Fitting a Minibinder to the Helices of FlgN

The helices of FlgN, a bacterial flagellar export chaperone, present a long surface on which leucine, methionine and phenylalanine lie among charged and amide side chains. A binder must cover the nonpolar patches while leaving the polar groups either a partner or access to water. Here that task falls to a helical minibinder of 93 residues. All structures and binding effects described are computed, and none has been tested by experiment.

Target sequence: MADQLLPLLDQQLSHLQSLHQVMKNEELLLGYPRVPQSPFQEATEQKRFLVAAIGHNETRRQALEQESGLCAPYENNEVMHTVWNAIKDLTTTLKEMNYRNHQMLKLHMQFNQERLDFMKKHNNQATYGSDGQESRTPVLGKKISV

Starting binder: PPVKDMTEEQVIEKIADFLGNLIKIAIDGYDNGETAEEVSKKLSDFLEFSGQYEVFLEIKEYHPDIVEKLKDKIDDSLILVLMMVAWFADGPF

Predicted structure:
Amino acid sequence: MADQLLPLLDQQLSHLQSLHQVMKNEELLLGYPRVPQSPFQEATEQKRFLVAAIGHNETRRQALEQESGLCAPYENNEVMHTVWNAIKDLTTTLKEMNYRNHQMLKLHMQFNQERLDFMKKHNNQATYGSDGQESRTPVLGKKISV
Amino acid sequence: PPVKDMTEEQVIEKIADFLGNLIKIAIDGYDNGETAEEVSKKLSDFLEFSGQYEVFLEIKEYHPDIVEKLKDKIDDSLILVLMMVAWFADGPF
Repeated sequence: MADQLLPLLDQQLSHLQSLHQVMKNEELLLGYPRVPQSPFQEATEQKRFLVAAIGHNETRRQALEQESGLCAPYENNEVMHTVWNAIKDLTTTLKEMNYRNHQMLKLHMQFNQERLDFMKKHNNQATYGSDGQESRTPVLGKKISV
Repeated sequence: PPVKDMTEEQVIEKIADFLGNLIKIAIDGYDNGETAEEVSKKLSDFLEFSGQYEVFLEIKEYHPDIVEKLKDKIDDSLILVLMMVAWFADGPF
């Protein structure tokens, strides 16, 4: 029971490290004026898989704790305590990245809403506007100053 | 007017309303802290009961040239909505 807990913690840290790379890729893709659809869809699918795997492993970790009597932060086992702290630190980092990336995605959705509203008022331009209406928007151009 | 008889301006307005409402449901769900399940149910209810999805499908049938002209914007809107719903899971985050 207790001999399965350290491998589980190592696997969890590995999942979080993979998720960190996926979120860095998401952040890069959200930096484009229009999100590149195929790469972003792939990144989101990878993220969903990893988040599910992380959640599943957390459930298993809690079950192994109950069976073994061991408790996070595992202070009586230096190796497990070190891995646990790495898990906590990376989780905090990923939480901040996830919030920032969601805010950027929301910004893209708000721009898409503005383009849809413009399309309703200027129907012949909405069809062809990607070329003449490029990444600059009047509101963001003023505020962001690129 | 029946979808077959709509002008291009009317067709574009219906498409924009449909996509805009999908986007609004997703954004409001995120801002209100709703779960992915809650947002997915709202999107499903909108598609099933609003009538706008049926109009959109008729537009694809009777005005395919307009749909093709707007393909990128339609695809962008649908992909962004799906990705926003996928990001609602909180897990360890």

Each mutant is made from, and compared with, the best design so far, called the template. Mutations always refer to the binder.

Val81Trp alters a valine in the binder's fourth helix that only grazes target Met109. Predicted binding is reduced. The mutant cannot be placed on the target with confidence, so its contacts are unknown, although the indole may be too large for the space.

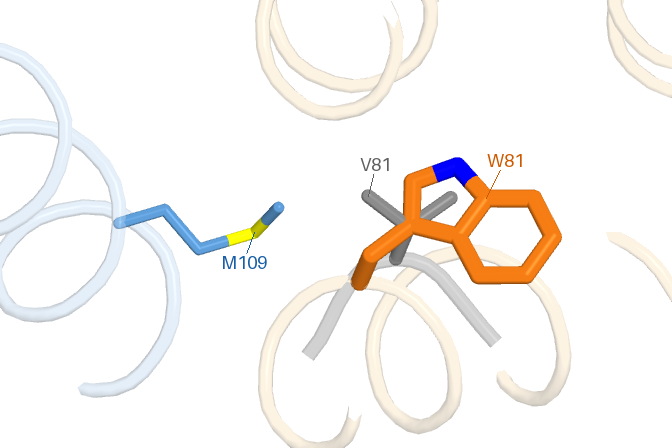
Val81Trp beside target Met109, with the old side chain gray, the new one orange and the target blue. These views use one predicted model apiece and draw its polar contacts as dashes; the text counts only contacts that most of the models share.

Leu80Ile changes the neighboring leucine, which rests against target Met109 and Asn112. Predicted affinity falls. Again no reliable bound structure emerges. Since the two residues are isomers, shape or helix preference probably matters here more than hydrophobicity alone.

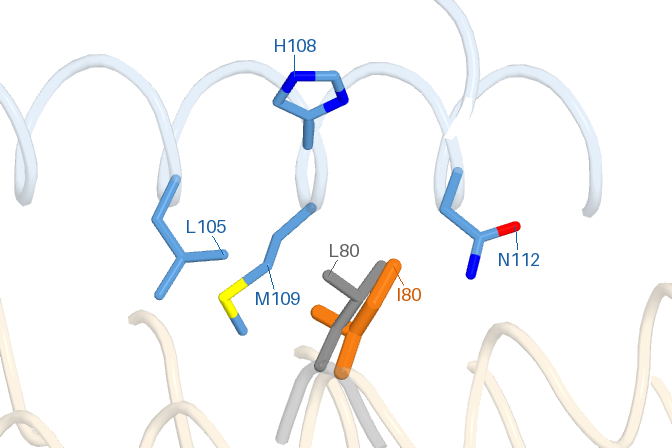
Leu80Ile with target Leu105, His108, Met109 and Asn112.

Asp76Ala removes a carboxylate that forms a salt bridge with target Arg34 and a hydrogen bond with target Gln37. Computed binding is essentially unchanged. Alanine only brushes target Gln37 and Asn112, and binder Ile23 loses contact with the latter. The polar bonds may do little more than repay the cost of displacing water.

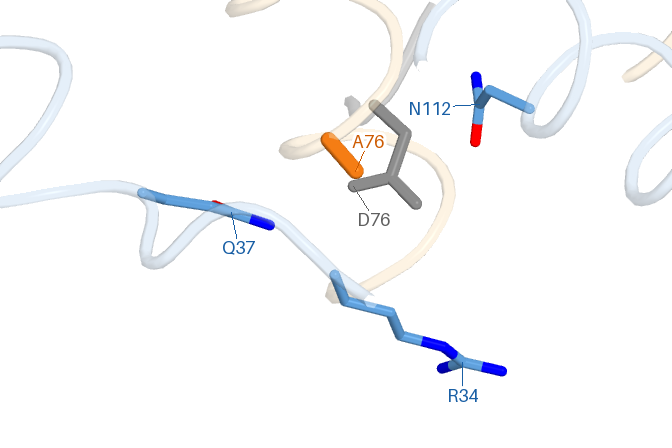
Asp76Ala with target Arg34, Gln37 and Asn112.

Ala26Ser adds a hydroxyl in the first helix, where alanine makes glancing contact with target Met109. Predicted affinity holds steady, and the starting design remains the template. Serine makes the same light contact, apparently finding no partner on the target for its hydroxyl.

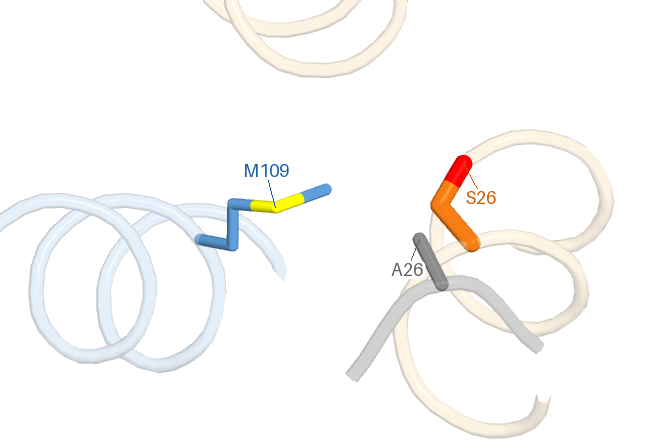
Ala26Ser beside target Met109.

Leu70His replaces a fourth-helix leucine that lies against target Met119. The modelled interaction gets much stronger, and this mutant becomes the template. Histidine keeps the methionine contact, while binder Asp72 gains a salt bridge to target Arg115 and binder Ile23 leaves target Asn112. A small shift of the helix may favor the new ion pair, but the contacts do not fully explain so large a gain.

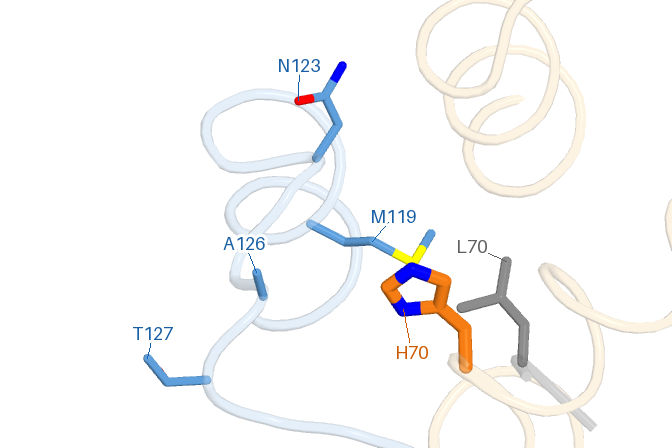
Leu70His with target Met119, Asn123, Ala126 and Thr127.

Glu68Gln/Leu80Ala changes a fourth-helix glutamate with no lasting target contact, along with the leucine that now touches target His108, Met109 and Asn112. Computed binding goes down. Gln68 stays clear of the target, and Ala80 reaches only Met109. Despite some new contacts elsewhere, binder Ser77 loses its hydrogen bond to target Asn112, and binder Met83 parts from target Gln41 and Thr44. Lost leucine packing is the likelier cause, consistent with Leu80Ile, although the two mutations are not separated.

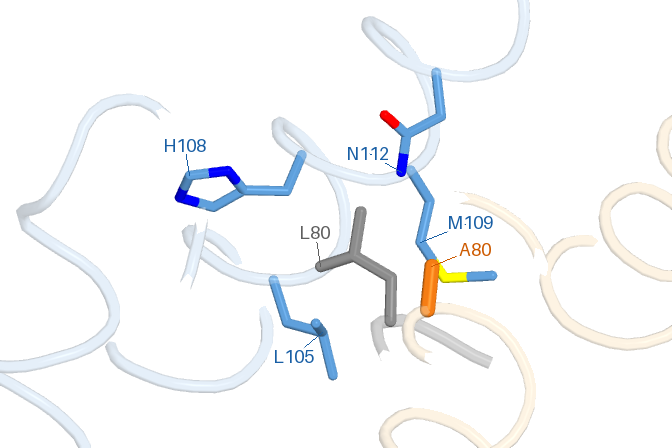
Leu80Ala with target Leu105, His108, Met109 and Asn112.

Asp75Glu lengthens a fourth-helix residue whose backbone hydrogen-bonds to target Gln37. There is no appreciable change in predicted binding. Glutamate only skims Gln37, while binder Phe93 picks up target Thr91. The lost bond seems either minor or compensated.

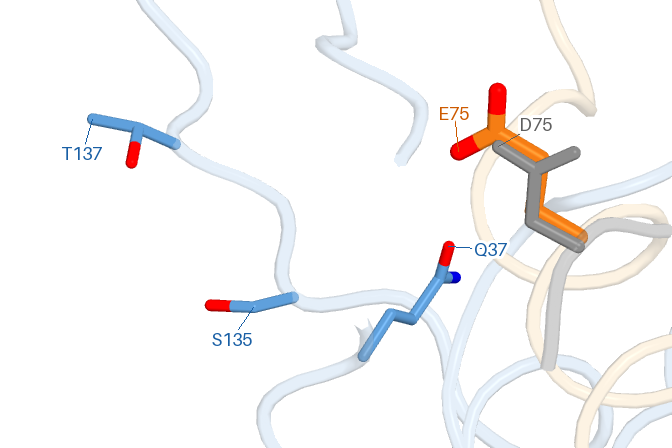
Asp75Glu with target Gln37, Ser135 and Thr137.

Ser40Tyr/Ile79Phe replaces a second-helix serine that lacks steady target contact and a fourth-helix isoleucine that leans on target Gln37. Predicted affinity rises sharply, and both mutations enter the template. Phe79 spans target Val35, Gln37 and Phe40, and binder Trp87 gains a hydrogen bond to target Thr44. Tyr40 makes no persistent contact with FlgN, so the wider nonpolar coverage at position 79 is the more plausible explanation, but this pair alone cannot assign the credit.

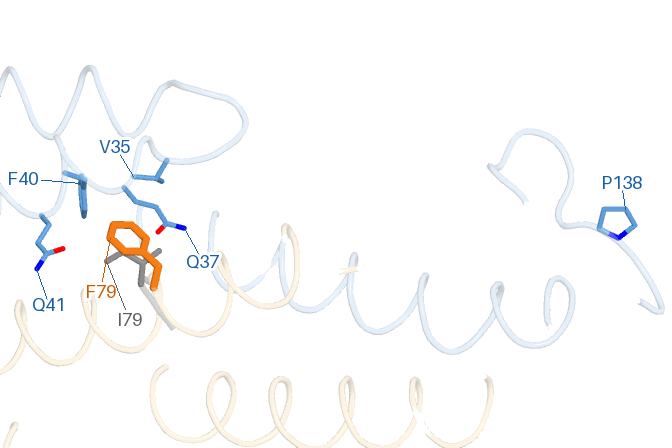
Ile79Phe with target Val35, Gln37, Phe40 and Gln41.

Ser77Val/Trp87Phe removes two hydrogen-bonding groups from the fourth helix. The serine bonds to target Asn112, while the tryptophan bonds to target Thr44 and sits among Glu26, Phe40, Lys47, Asn101, His102 and Leu105 of FlgN. The modelled interaction is about as strong as before, and the template is retained. Val77 lies against Asn112, and Phe87 keeps Phe40, Asn101, His102 and Leu105. Binder Tyr30 loses its hydrogen bond to target Gln103, but added packing by binder Ile23, Met83 and Met84 may offset the polar losses.

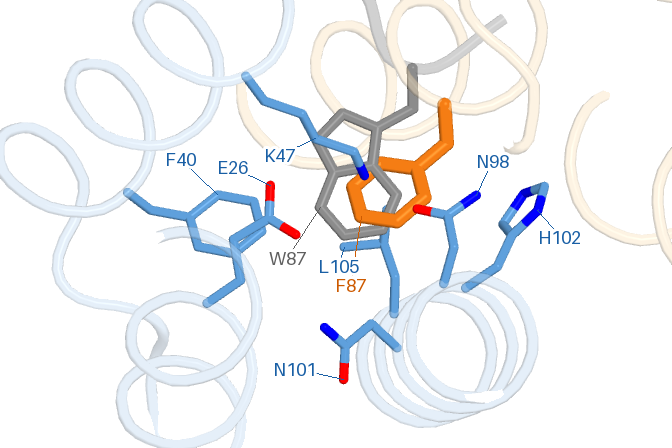
Trp87Phe with target Glu26, Phe40, Lys47, Asn101, His102 and Leu105.

Lys73Glu reverses a fourth-helix charge that lies against target Met119 and the similarly positive Arg115. Predicted binding stays level. Glutamate retains only the methionine contact, and binder Asp72 switches its salt bridge from target Arg115 to Arg34. Any relief from repulsion may be cancelled by this rearrangement.

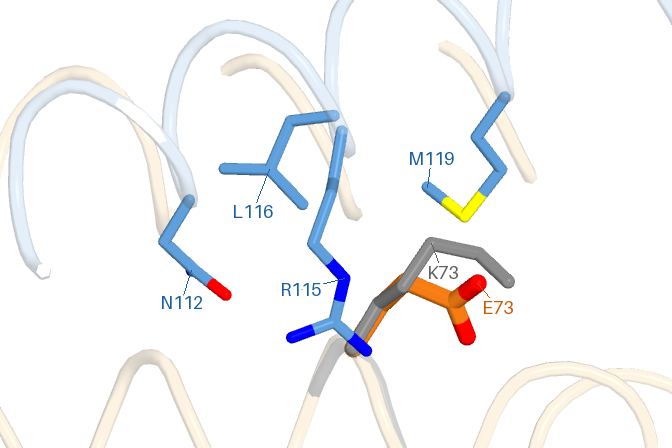
Lys73Glu with target Asn112, Arg115, Leu116 and Met119.

Glu9Thr/Ile15Val shortens two first-helix residues, a glutamate hydrogen-bonded to target Asn124 and an isoleucine just within reach of target Met119. Computed binding hardly moves. Thr9 bonds to target Asn123 instead, and Val15 has no regular target contact. Trading one amide partner for another at the rim probably costs little.

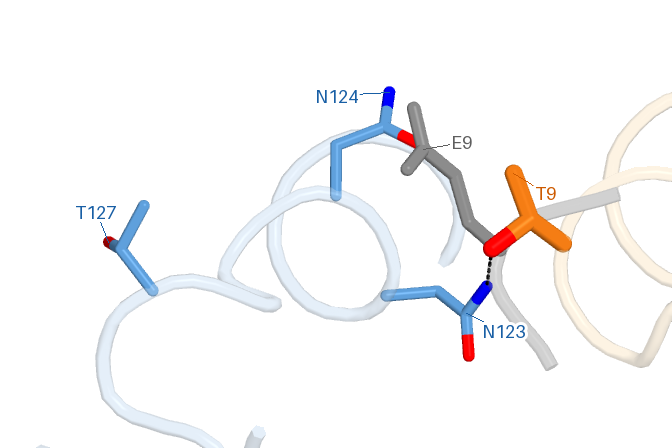
Glu9Thr with target Asn123, Asn124 and Thr127.

Asp90Met replaces an aspartate near the end of the fourth helix that forms a salt bridge with target Arg48. Predicted binding is improved, and the mutation joins the template. Methionine stretches across target Thr44, Lys47, Arg48 and Val51. Binder Gly20 also gains a backbone hydrogen bond to target Gln113, and binder Met84 reaches target His102. Lysine and arginine have long hydrocarbon stems, and covering these along with the valine appears to outweigh the lost ion pair.

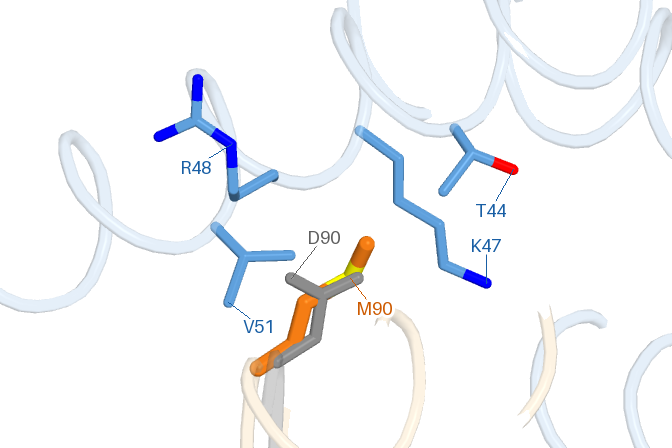
Asp90Met with target Thr44, Lys47, Arg48 and Val51.

Trp87Phe is now made alone. In this template the tryptophan touches target Glu26, Phe40, Asn101, His102 and Leu105 and hydrogen-bonds to target Thr44. Predicted affinity is little changed, so tryptophan stays. Phenylalanine keeps these neighbors except Thr44 and adds target Asn98. Binder Tyr30 again loses its hydrogen bond, and binder Met90 leaves target Thr44, while binder Ala26, Phe79 and Met83 gain packing. An aromatic ring seems sufficient here without the indole's hydrogen bond.

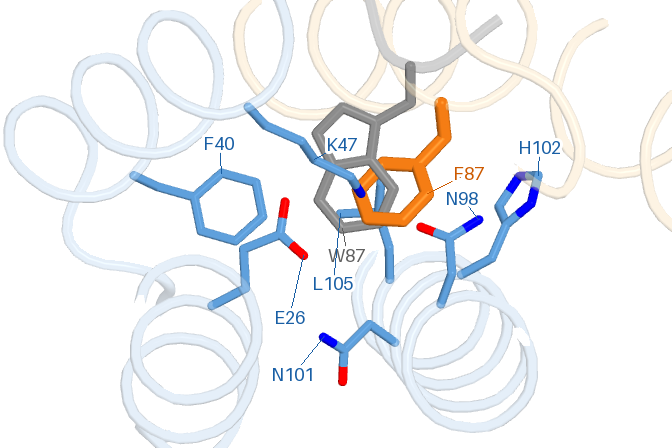
Trp87Phe with target Glu26, Phe40, Asn98, Asn101, His102 and Leu105.

Gly20Pro/Phe93Leu alters the first-helix glycine bonded to target Gln113 and the terminal loop residue, which nestles among target Leu16, Leu19, Ile54, Leu94 and Lys95. The result is neither a clear predicted gain nor a loss. Pro20 preserves the backbone bond and adds target Leu116, whereas Leu93 keeps only Leu94 and Lys95. The effects may cancel, or both may be small.

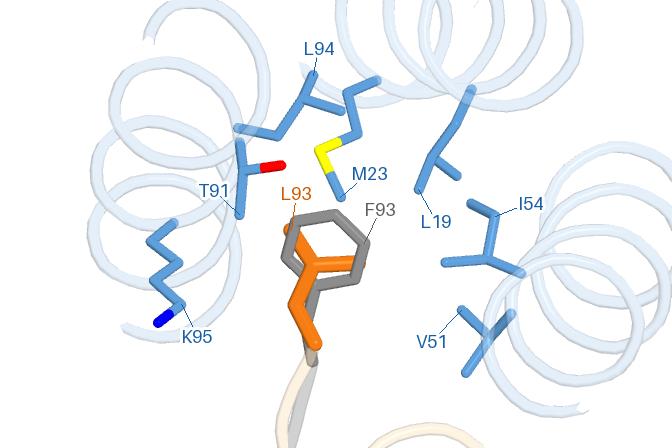
Phe93Leu with target Leu19, Met23, Val51, Ile54, Leu94 and Lys95.

Ile23Tyr enlarges a first-helix residue seated against target Met109 and Gln113. The modelled interaction gets much weaker. Tyrosine keeps both neighbors and even hydrogen-bonds to target Asn112. However, binder Gly20 loses its bond to target Gln113, binder Ile27 leaves target Gln110, and binder Asp72 exchanges target Arg115 for Arg34. The bulky ring probably wedges the surrounding surfaces out of alignment.

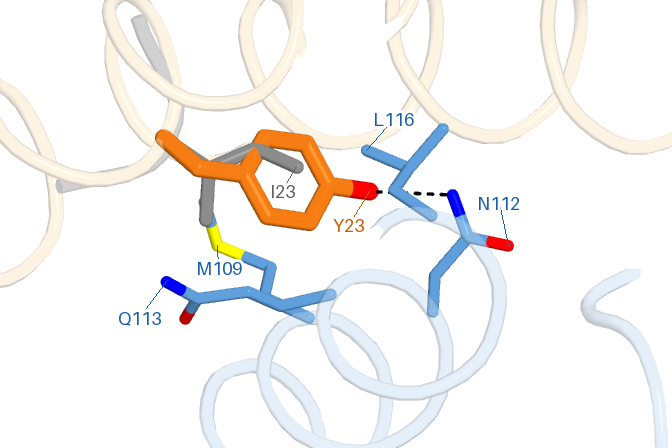
Ile23Tyr with target Met109, Asn112, Gln113 and Leu116.

Phe79Leu removes the ring that covers target Val35, Gln37 and Phe40. Predicted affinity falls, and phenylalanine is kept. Leucine touches target Gln37 and Gln41 but misses both nonpolar partners. Binder Asp76 also loses its bond to target Gln37, and binder Met84 leaves target His102. Isoleucine misses the same nonpolar pair, which supports a role for the ring's reach in the earlier double mutant, though a contribution from binder Tyr40 remains possible.

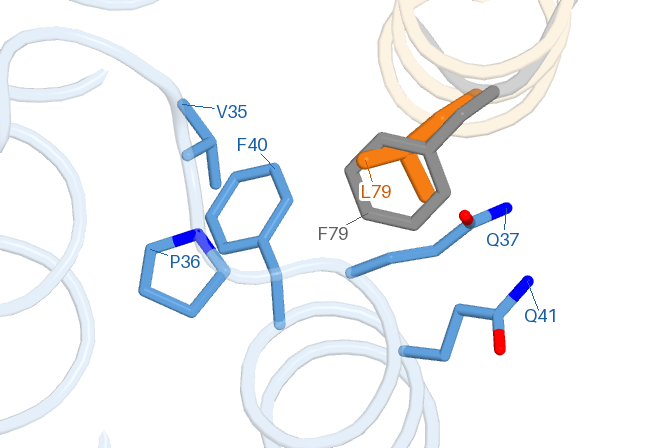
Phe79Leu with target Val35, Pro36, Gln37, Phe40 and Gln41.

The best design overall is Ser40Tyr/Leu70His/Ile79Phe/Asp90Met, whose predicted binding is far stronger than that of the starting binder and whose interface is modelled with confidence.

Final binder: PPVKDMTEEQVIEKIADFLGNLIKIAIDGYDNGETAEEVYKKLSDFLEFSGQYEVFLEIKEYHPDIVEKHKDKIDDSLFLVLMMVAWFAMGPF

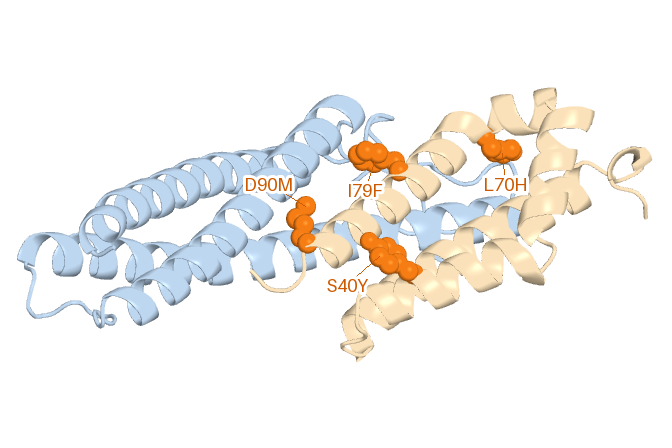
The whole final complex, with the target pale blue, the binder pale orange and side chains that differ from the start shown as orange spheres.

For FlgN, the predictions favor a well-fitted nonpolar ridge along the binder's fourth helix. They prefer phenylalanine at 79 to reach target Val35 and Phe40, leucine at 80 against target Met109, and methionine at 90 across target Lys47, Arg48 and Val51. Either tryptophan or phenylalanine serves at 87, and histidine is strongly preferred to leucine at 70, beside target Met119. Binder Met83, Met84 and Phe93 extend the modelled packing. The first helix adds a compact isoleucine at 23 and salt bridges from Asp17 and Asp31 to target Lys120 and Lys106, respectively, although no mutant tests those bridges.

The predictions disfavor large aromatic residues at binder positions 23 and 81, a β-branched or probably a shortened residue at 80, and loss of the ring at 79. Polar adjustments at 9, 73, 75 and 76 make little computed difference, so a single hydrogen bond or salt bridge appears to be a poor reason to compromise the fit of the core.